Client: What surface of the target, a DUF503 domain-containing protein, does this minibinder cover?

Target: MIIYAEIECLLYESNSLKEKRSLIKKVLSKIKNDFNVSVAELDYHDLWQRTKLGIVTISNEKARAEKVIQSVLKMIDTFPELERTITEIERV

Starting binder: MTLEEAMEILRSFGIKPTVTIVPGSPEPYRLRVERDGRSGVLNFKTERELYEYVRAFARNKLRDAAQ

Here is the predicted structure of the unmutated complex.
Amino acid sequence: MIIYAEIECLLYESNSLKEKRSLIKKVLSKIKNDFNVSVAELDYHDLWQRTKLGIVTISNEKARAEKVIQSVLKMIDTFPELERTITEIERV
Amino acid sequence: MTLEEAMEILRSFGIKPTVTIVPGSPEPYRLRVERDGRSGVLNFKTERELYEYVRAFARNKLRDAAQ
Repeated sequence: MIIYAEIECLLYESNSLKEKRSLIKKVLSKIKNDFNVSVAELDYHDLWQRTKLGIVTISNEKARAEKVIQSVLKMIDTFPELERTITEIERV
Repeated sequence: MTLEEAMEILRSFGIKPTVTIVPGSPEPYRLRVERDGRSGVLNFKTERELYEYVRAFARNKLRDAAQ
């Protein structure tokens, strides 16, 4: 089972690309280290108020793959600087 | 959808929205949002893009609440 998610976030109180890159680097590192996923920023690289992340996970069980994705979403929601706005989830 | 309807949708999720039109900007539809004392700004080329964003935002928030 492969699940792919695209996650758009608004960045609150972001005042420069430097501040955005610092926050997104932290978020990406935490996702890579804490979850069995591959993750990358997919869009809005030059915009400091929004980001789009792509994540993918594979598991031999549907429920486990879905739980991994939901756990990543929960972790993203712990960042007060971020508002998760658009989440599209696809089973591949 | 109207701007007033889009703003009411955002308000129903605890977001304080403000829309301003910035003539001459390549993305003149400025949506400012505020939640829990924090603010953010998004810019759109057209009202349609703003409505599509709000519609997708609402859909995803309702999906999350159903989890």

Consultant: Mostly strands and neighbouring loops, which it meets with its own strands and second helix. Every structure and binding change here is a computed prediction, not a measurement.

Client: Would you expect the first trial, valine in place of binder Tyr53 and tyrosine in place of Lys61, to destabilise the complex?

Consultant: No, predicted stability stays about the same. Valine still touches target Thr85 and Ile86, while position 61 trades its salt bridge to target Glu83 for a hydrogen bond. Other contacts come and go. The starting design remains the incumbent, the best so far, on which each trial builds.

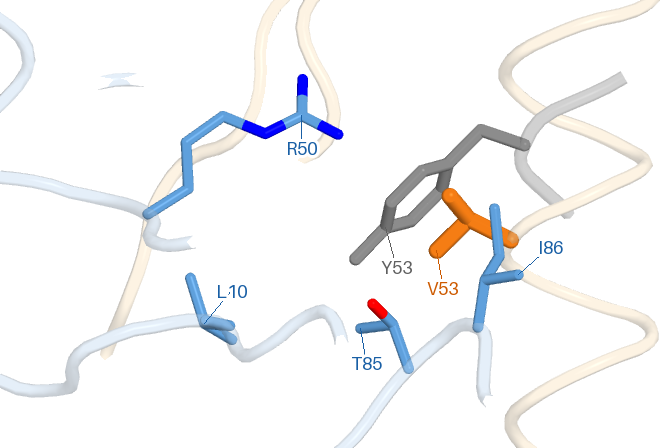
Valine (orange) in place of binder Tyr53 (gray), with target Leu10, Arg50, Thr85 and Ile86 (blue). In every panel, a dashed line is a polar contact in that particular model; a bond that most other predictions lack is treated as absent in the text.

Client: Would alanine in place of Val41 and glutamate in place of Asp64 tighten or loosen the grip?

Consultant: Tighten it, in the prediction, and both carry forward. Ala41 gains a backbone hydrogen bond to target Gln49, and the longer Glu64 keeps the salt bridge to target Arg84, though binder Arg59 loses its bridge to target Glu88. Neither mutation can be credited alone.

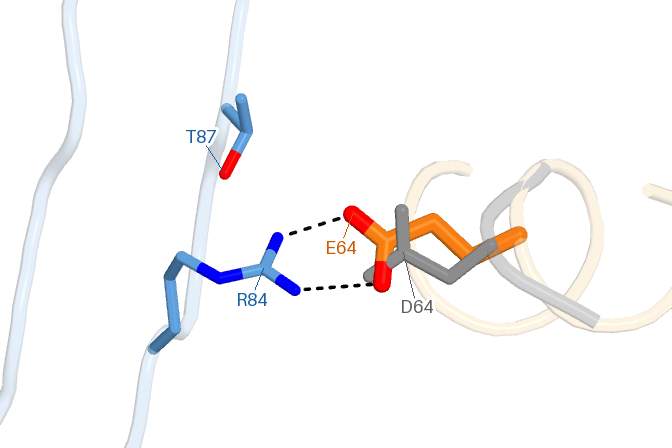
Glutamate in place of Asp64, with target Arg84 and Thr87.

Client: Does lysine in place of Arg59 leave binding unchanged?

Consultant: Yes, predicted binding is about unchanged, so arginine stays. Neither side chain makes lasting contact with the target.

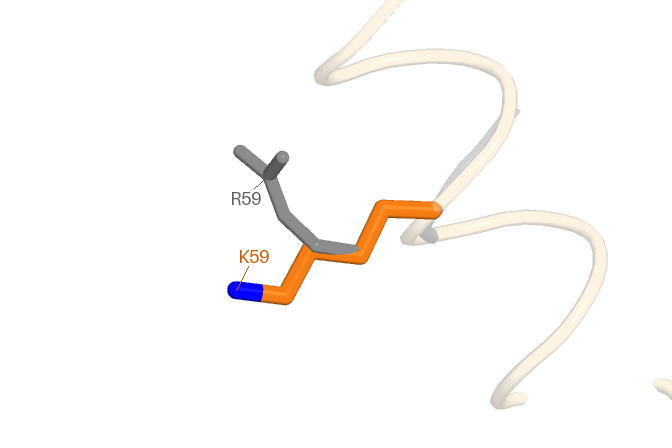
Lysine in place of Arg59, with no target residue nearby.

Client: Would alanine in place of Gly40 be a gain or a loss?

Consultant: A large predicted gain, and it joins the incumbent. Glycine only grazes target Tyr12 and Gln49, whereas alanine nestles against both and Leu10. Its methyl group probably fills a gap and may steady the binder's third strand.

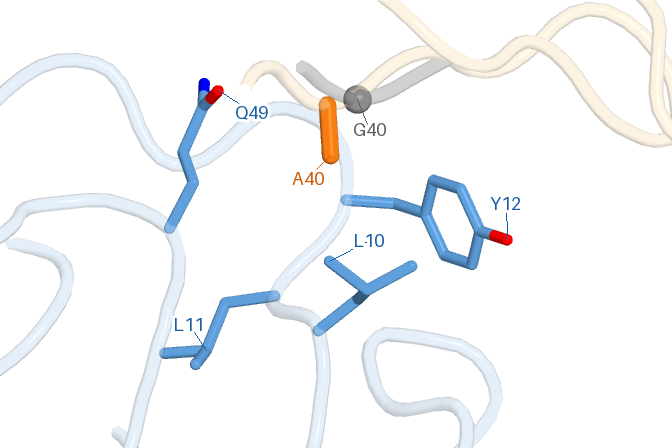
Alanine in place of Gly40, with target Leu10, Tyr12 and Gln49.

Client: With leucine in place of Asn60, does the binder hold on any differently?

Consultant: Yes, it is predicted to hold less well. Leucine touches target Arg84 through Thr87, but gives up asparagine's hydrogen bonds to target Glu88 and the Thr87 backbone. Broader packing apparently cannot replace them.

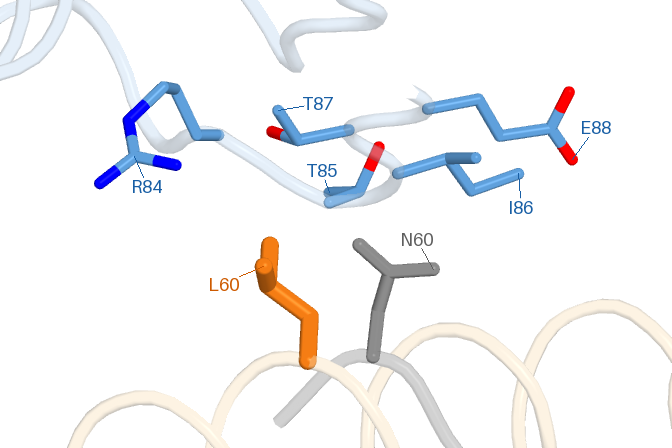
Leucine in place of Asn60, with target Arg84 through Glu88.

Client: Pick the word for binding with serine in place of Glu64: stronger or weaker?

Consultant: Much weaker, as modelled. Short, neutral serine hardly reaches target Arg84, and the lost salt bridge is the likely cost.

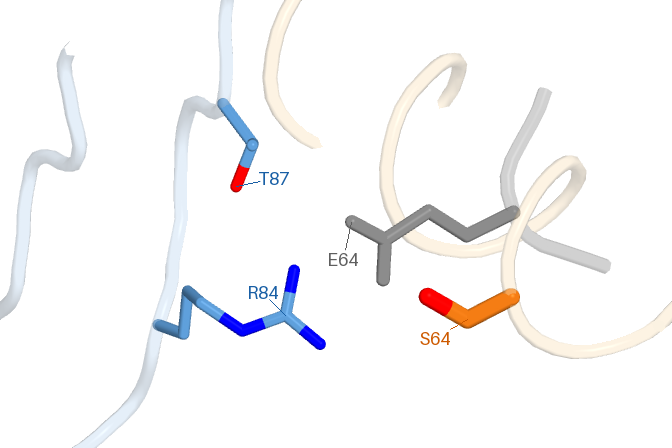
Serine in place of Glu64, with target Arg84 and Thr87.

Client: Would you expect glycine in place of Ala56 to destabilise the complex?

Consultant: Yes, the predicted destabilisation is large. Alanine rests against target Ile86, which glycine merely brushes. Glycine's flexibility may also weaken the binder's helix.

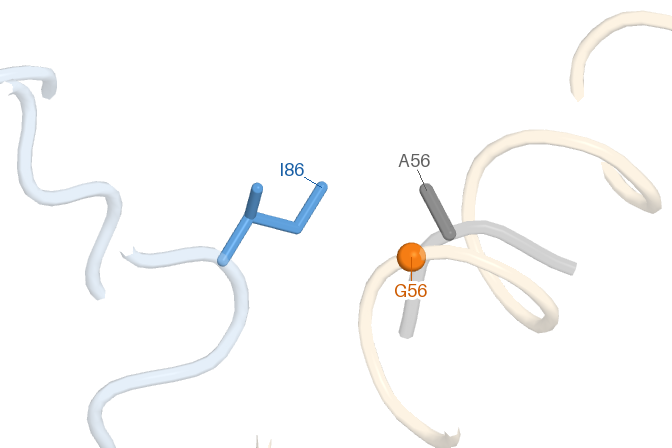
Glycine in place of Ala56, with target Ile86.

Client: Would alanine in place of Asn60 and threonine in place of Arg63 tighten or loosen the grip?

Consultant: Loosen it, by prediction. Ala60 still meets target Ile86 but lacks the hydrogen bonds to Thr87 and Glu88, and Thr63 loses arginine's faint contact with that pair. This fits a role for Asn60's polar group, though either mutation could contribute.

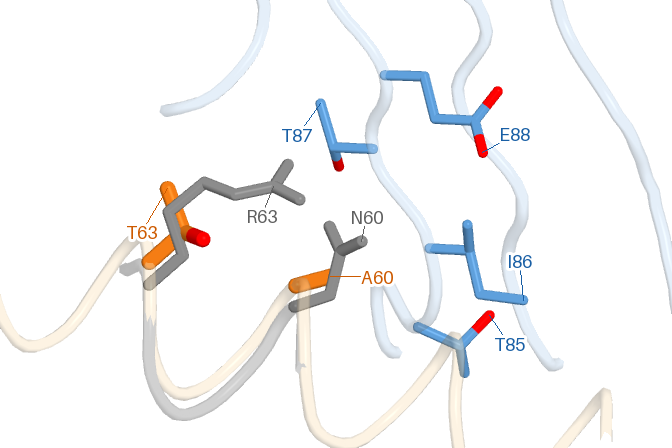
Alanine in place of Asn60 and threonine in place of Arg63, with target Thr85 through Glu88.

Client: Do threonine in place of Ala41 and arginine in place of Glu64 leave binding unchanged?

Consultant: No, computed binding falls sharply. Thr41 keeps the backbone bond to target Gln49. Arg64 finds a salt bridge with target Asp77 but puts positive charge beside target Arg84. Repulsion is a plausible cause, although this trial does not isolate it.

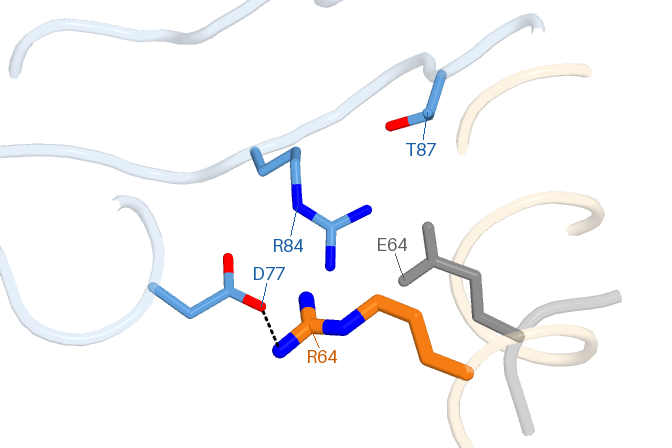
Arginine in place of Glu64, with target Asp77, Arg84 and Thr87.

Client: Would isoleucine in place of Ala41 and tyrosine in place of Asn60 be a gain or a loss?

Consultant: A large predicted loss. Ile41 retains the backbone bond, and Tyr60 hydrogen-bonds to target Arg84 and Thr87 but not Glu88. Binder Ala40 parts from target Leu10, and binder Tyr53 from target Ile86, so the added bulk may disturb the fit.

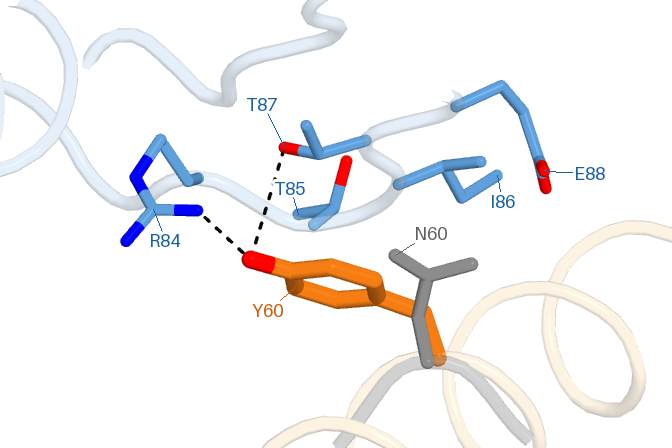
Tyrosine in place of Asn60, with target Arg84 through Glu88.

Client: With alanine in place of Arg55, does the binder hold on any differently?

Consultant: Yes, it is predicted to hold far better, making this the incumbent. Neither residue steadily touches the target, so direct contacts don't explain it. The binder may settle differently: its Val33 now meets target Leu10 and Tyr12, and its Tyr53 hydrogen-bonds to target Thr85, while bonds to the target's Pro80 and Arg84 backbone disappear.

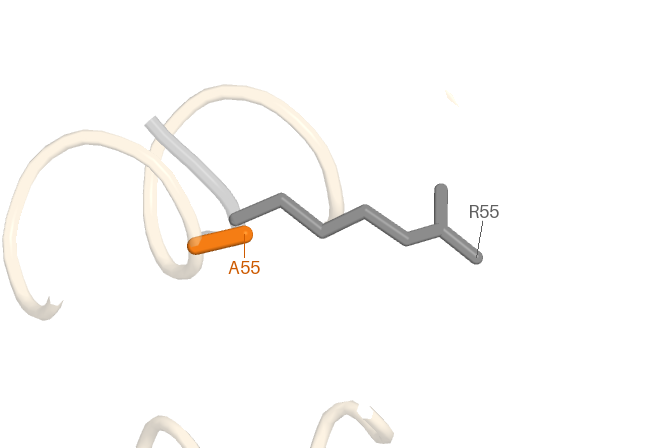
Alanine in place of Arg55, with no target residue nearby.

Client: Is binding stronger or weaker with proline in place of Arg63?

Consultant: Weaker, as computed. Arginine's hydrogen bond to the target's Thr87 backbone goes, as does the bridge from binder Glu64 to target Arg84. Proline probably distorts the helix carrying both.

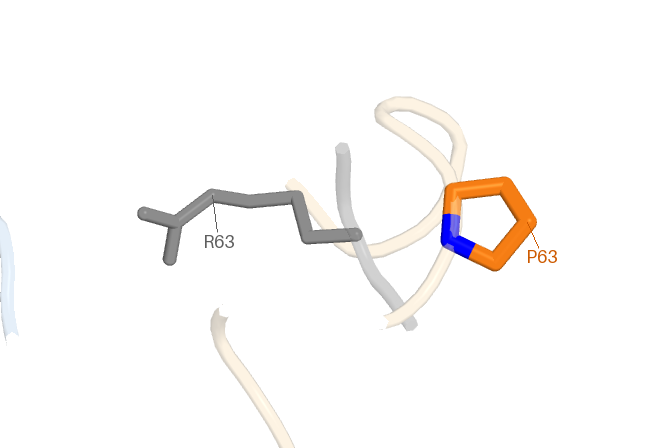
Proline in place of Arg63, with the old binder laid onto the new pose and no target residue nearby.

Client: Would you expect proline in place of Ile15 and histidine in place of Arg35 to destabilise the complex?

Consultant: No, modelled stability is similar, and the incumbent stays. Pro15 has less contact with target Glu83 than isoleucine does. His35 still lies against target Tyr12 and replaces the Glu83 salt bridge with a hydrogen bond, which may suffice.

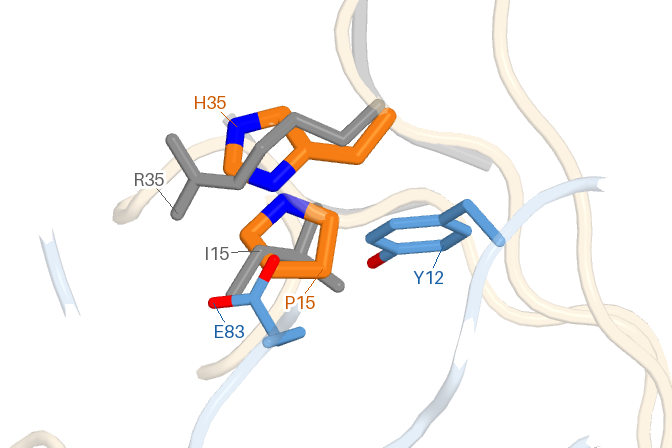
Histidine in place of Arg35 and proline in place of Ile15, with target Tyr12 and Glu83.

Client: Would methionine in place of Phe57 tighten or loosen the grip?

Consultant: Neither, by prediction, so phenylalanine remains. Methionine loses contact with target Glu83 but still covers Thr85, suggesting that the aromatic ring is dispensable.

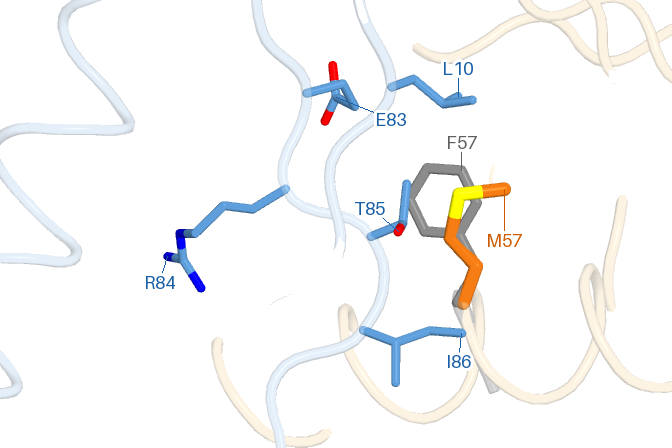
Methionine in place of Phe57, with target Leu10 and Glu83 through Ile86.

Client: Do leucine in place of Arg38 and arginine in place of Phe44 leave binding unchanged?

Consultant: No, predicted binding drops steeply. Leu38 preserves contact with target Tyr12 and Glu13, but Arg44 brings like charge near target Arg50, which phenylalanine only skims. Repulsion may be responsible, though the mutations' effects cannot be separated.

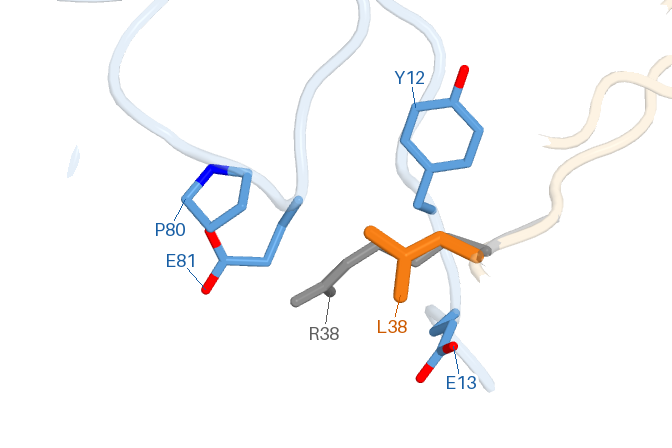
Leucine in place of Arg38, with target Tyr12, Glu13, Pro80 and Glu81.

Client: Would lysine in place of Ser39 be a gain or a loss?

Consultant: Neither is predicted, and serine stays. Lysine loses the side-chain hydrogen bond to target Glu13 but keeps the backbone bonds, which seem to matter more.

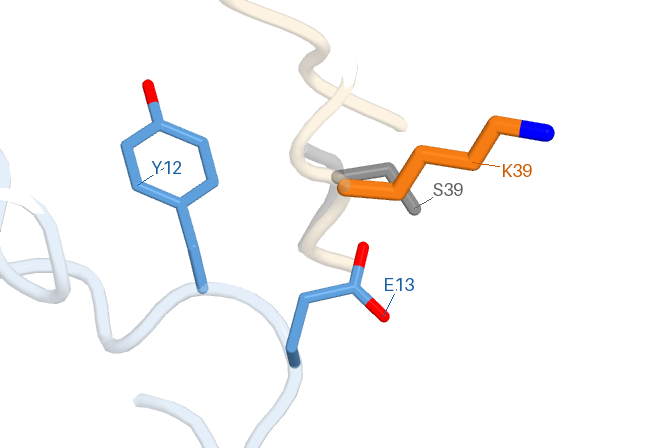
Lysine in place of Ser39, with target Tyr12 and Glu13.

Client: With glutamate in place of Ala40 and valine in place of Ala41, does the binder hold on any differently?

Consultant: Yes, its predicted hold is far poorer. The variant cannot be placed reliably, so its contacts are unknown. Glutamate may be too large and charged for alanine's spot against target Tyr12 and Gln49, but valine could contribute too.

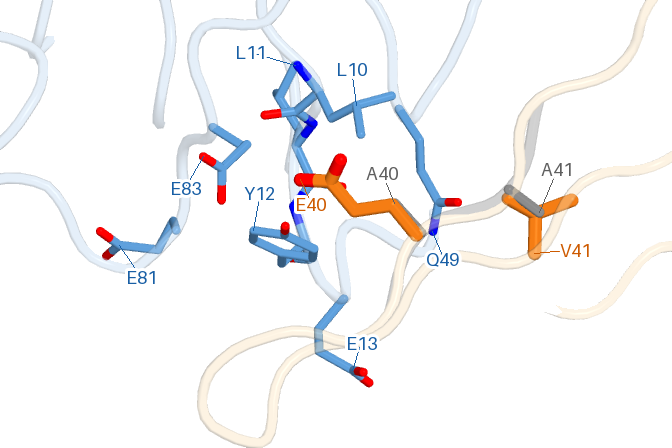
Glutamate in place of Ala40 and valine in place of Ala41, laid onto the earlier pose, with target Leu10, Tyr12 and Gln49.

Client: And with tryptophan in place of Arg35: stronger or weaker?

Consultant: Weaker, in the prediction. Tryptophan still touches target Tyr12 but, unlike arginine or histidine, makes no polar bond to target Glu83, which may explain the difference. Binder Asn60 and Arg63 also lose their bonds to the target's Thr87 backbone.

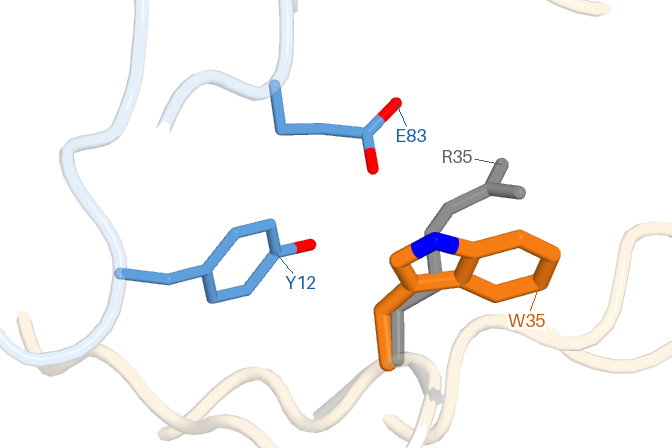
Tryptophan in place of Arg35, with target Tyr12 and Glu83.

Client: Which design comes out best overall?

Consultant: The one with alanine in place of Gly40, Val41 and Arg55, and glutamate in place of Asp64. It is predicted to bind far better than the start, with a confidently modelled interface.

Final binder: MTLEEAMEILRSFGIKPTVTIVPGSPEPYRLRVERDGRSAALNFKTERELYEYVAAFARNKLREAAQ

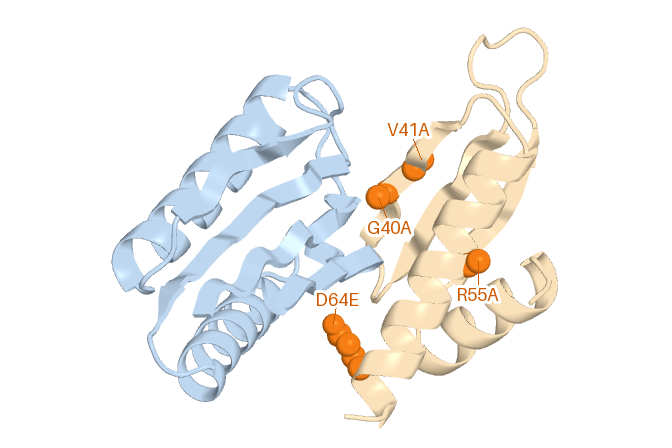
The final complex, target pale blue and binder pale orange, with mutated side chains as orange spheres.

Client: What does this target want from a binder?

Consultant: Along the binder's strands, the predictions favor alanine at 40 against target Tyr12 and Gln49, backbone hydrogen bonds from 39 and 41 to target Glu13 and Gln49, and a polar partner at 35 for target Glu83.

Along the helix, they favor alanine at 56 against target Ile86, asparagine at 60 bonding to the target's Thr87 backbone, and an acidic side chain at 64 for target Arg84. Alanine at 55 helps, apparently indirectly, while 39, 57 and 59 tolerate the replacements tried.

They argue against glycine or proline at the helix positions tried, giving up Asn60's hydrogen bonds and, less certainly, a large charged residue at 40 or positive charge beside target Arg50 and Arg84.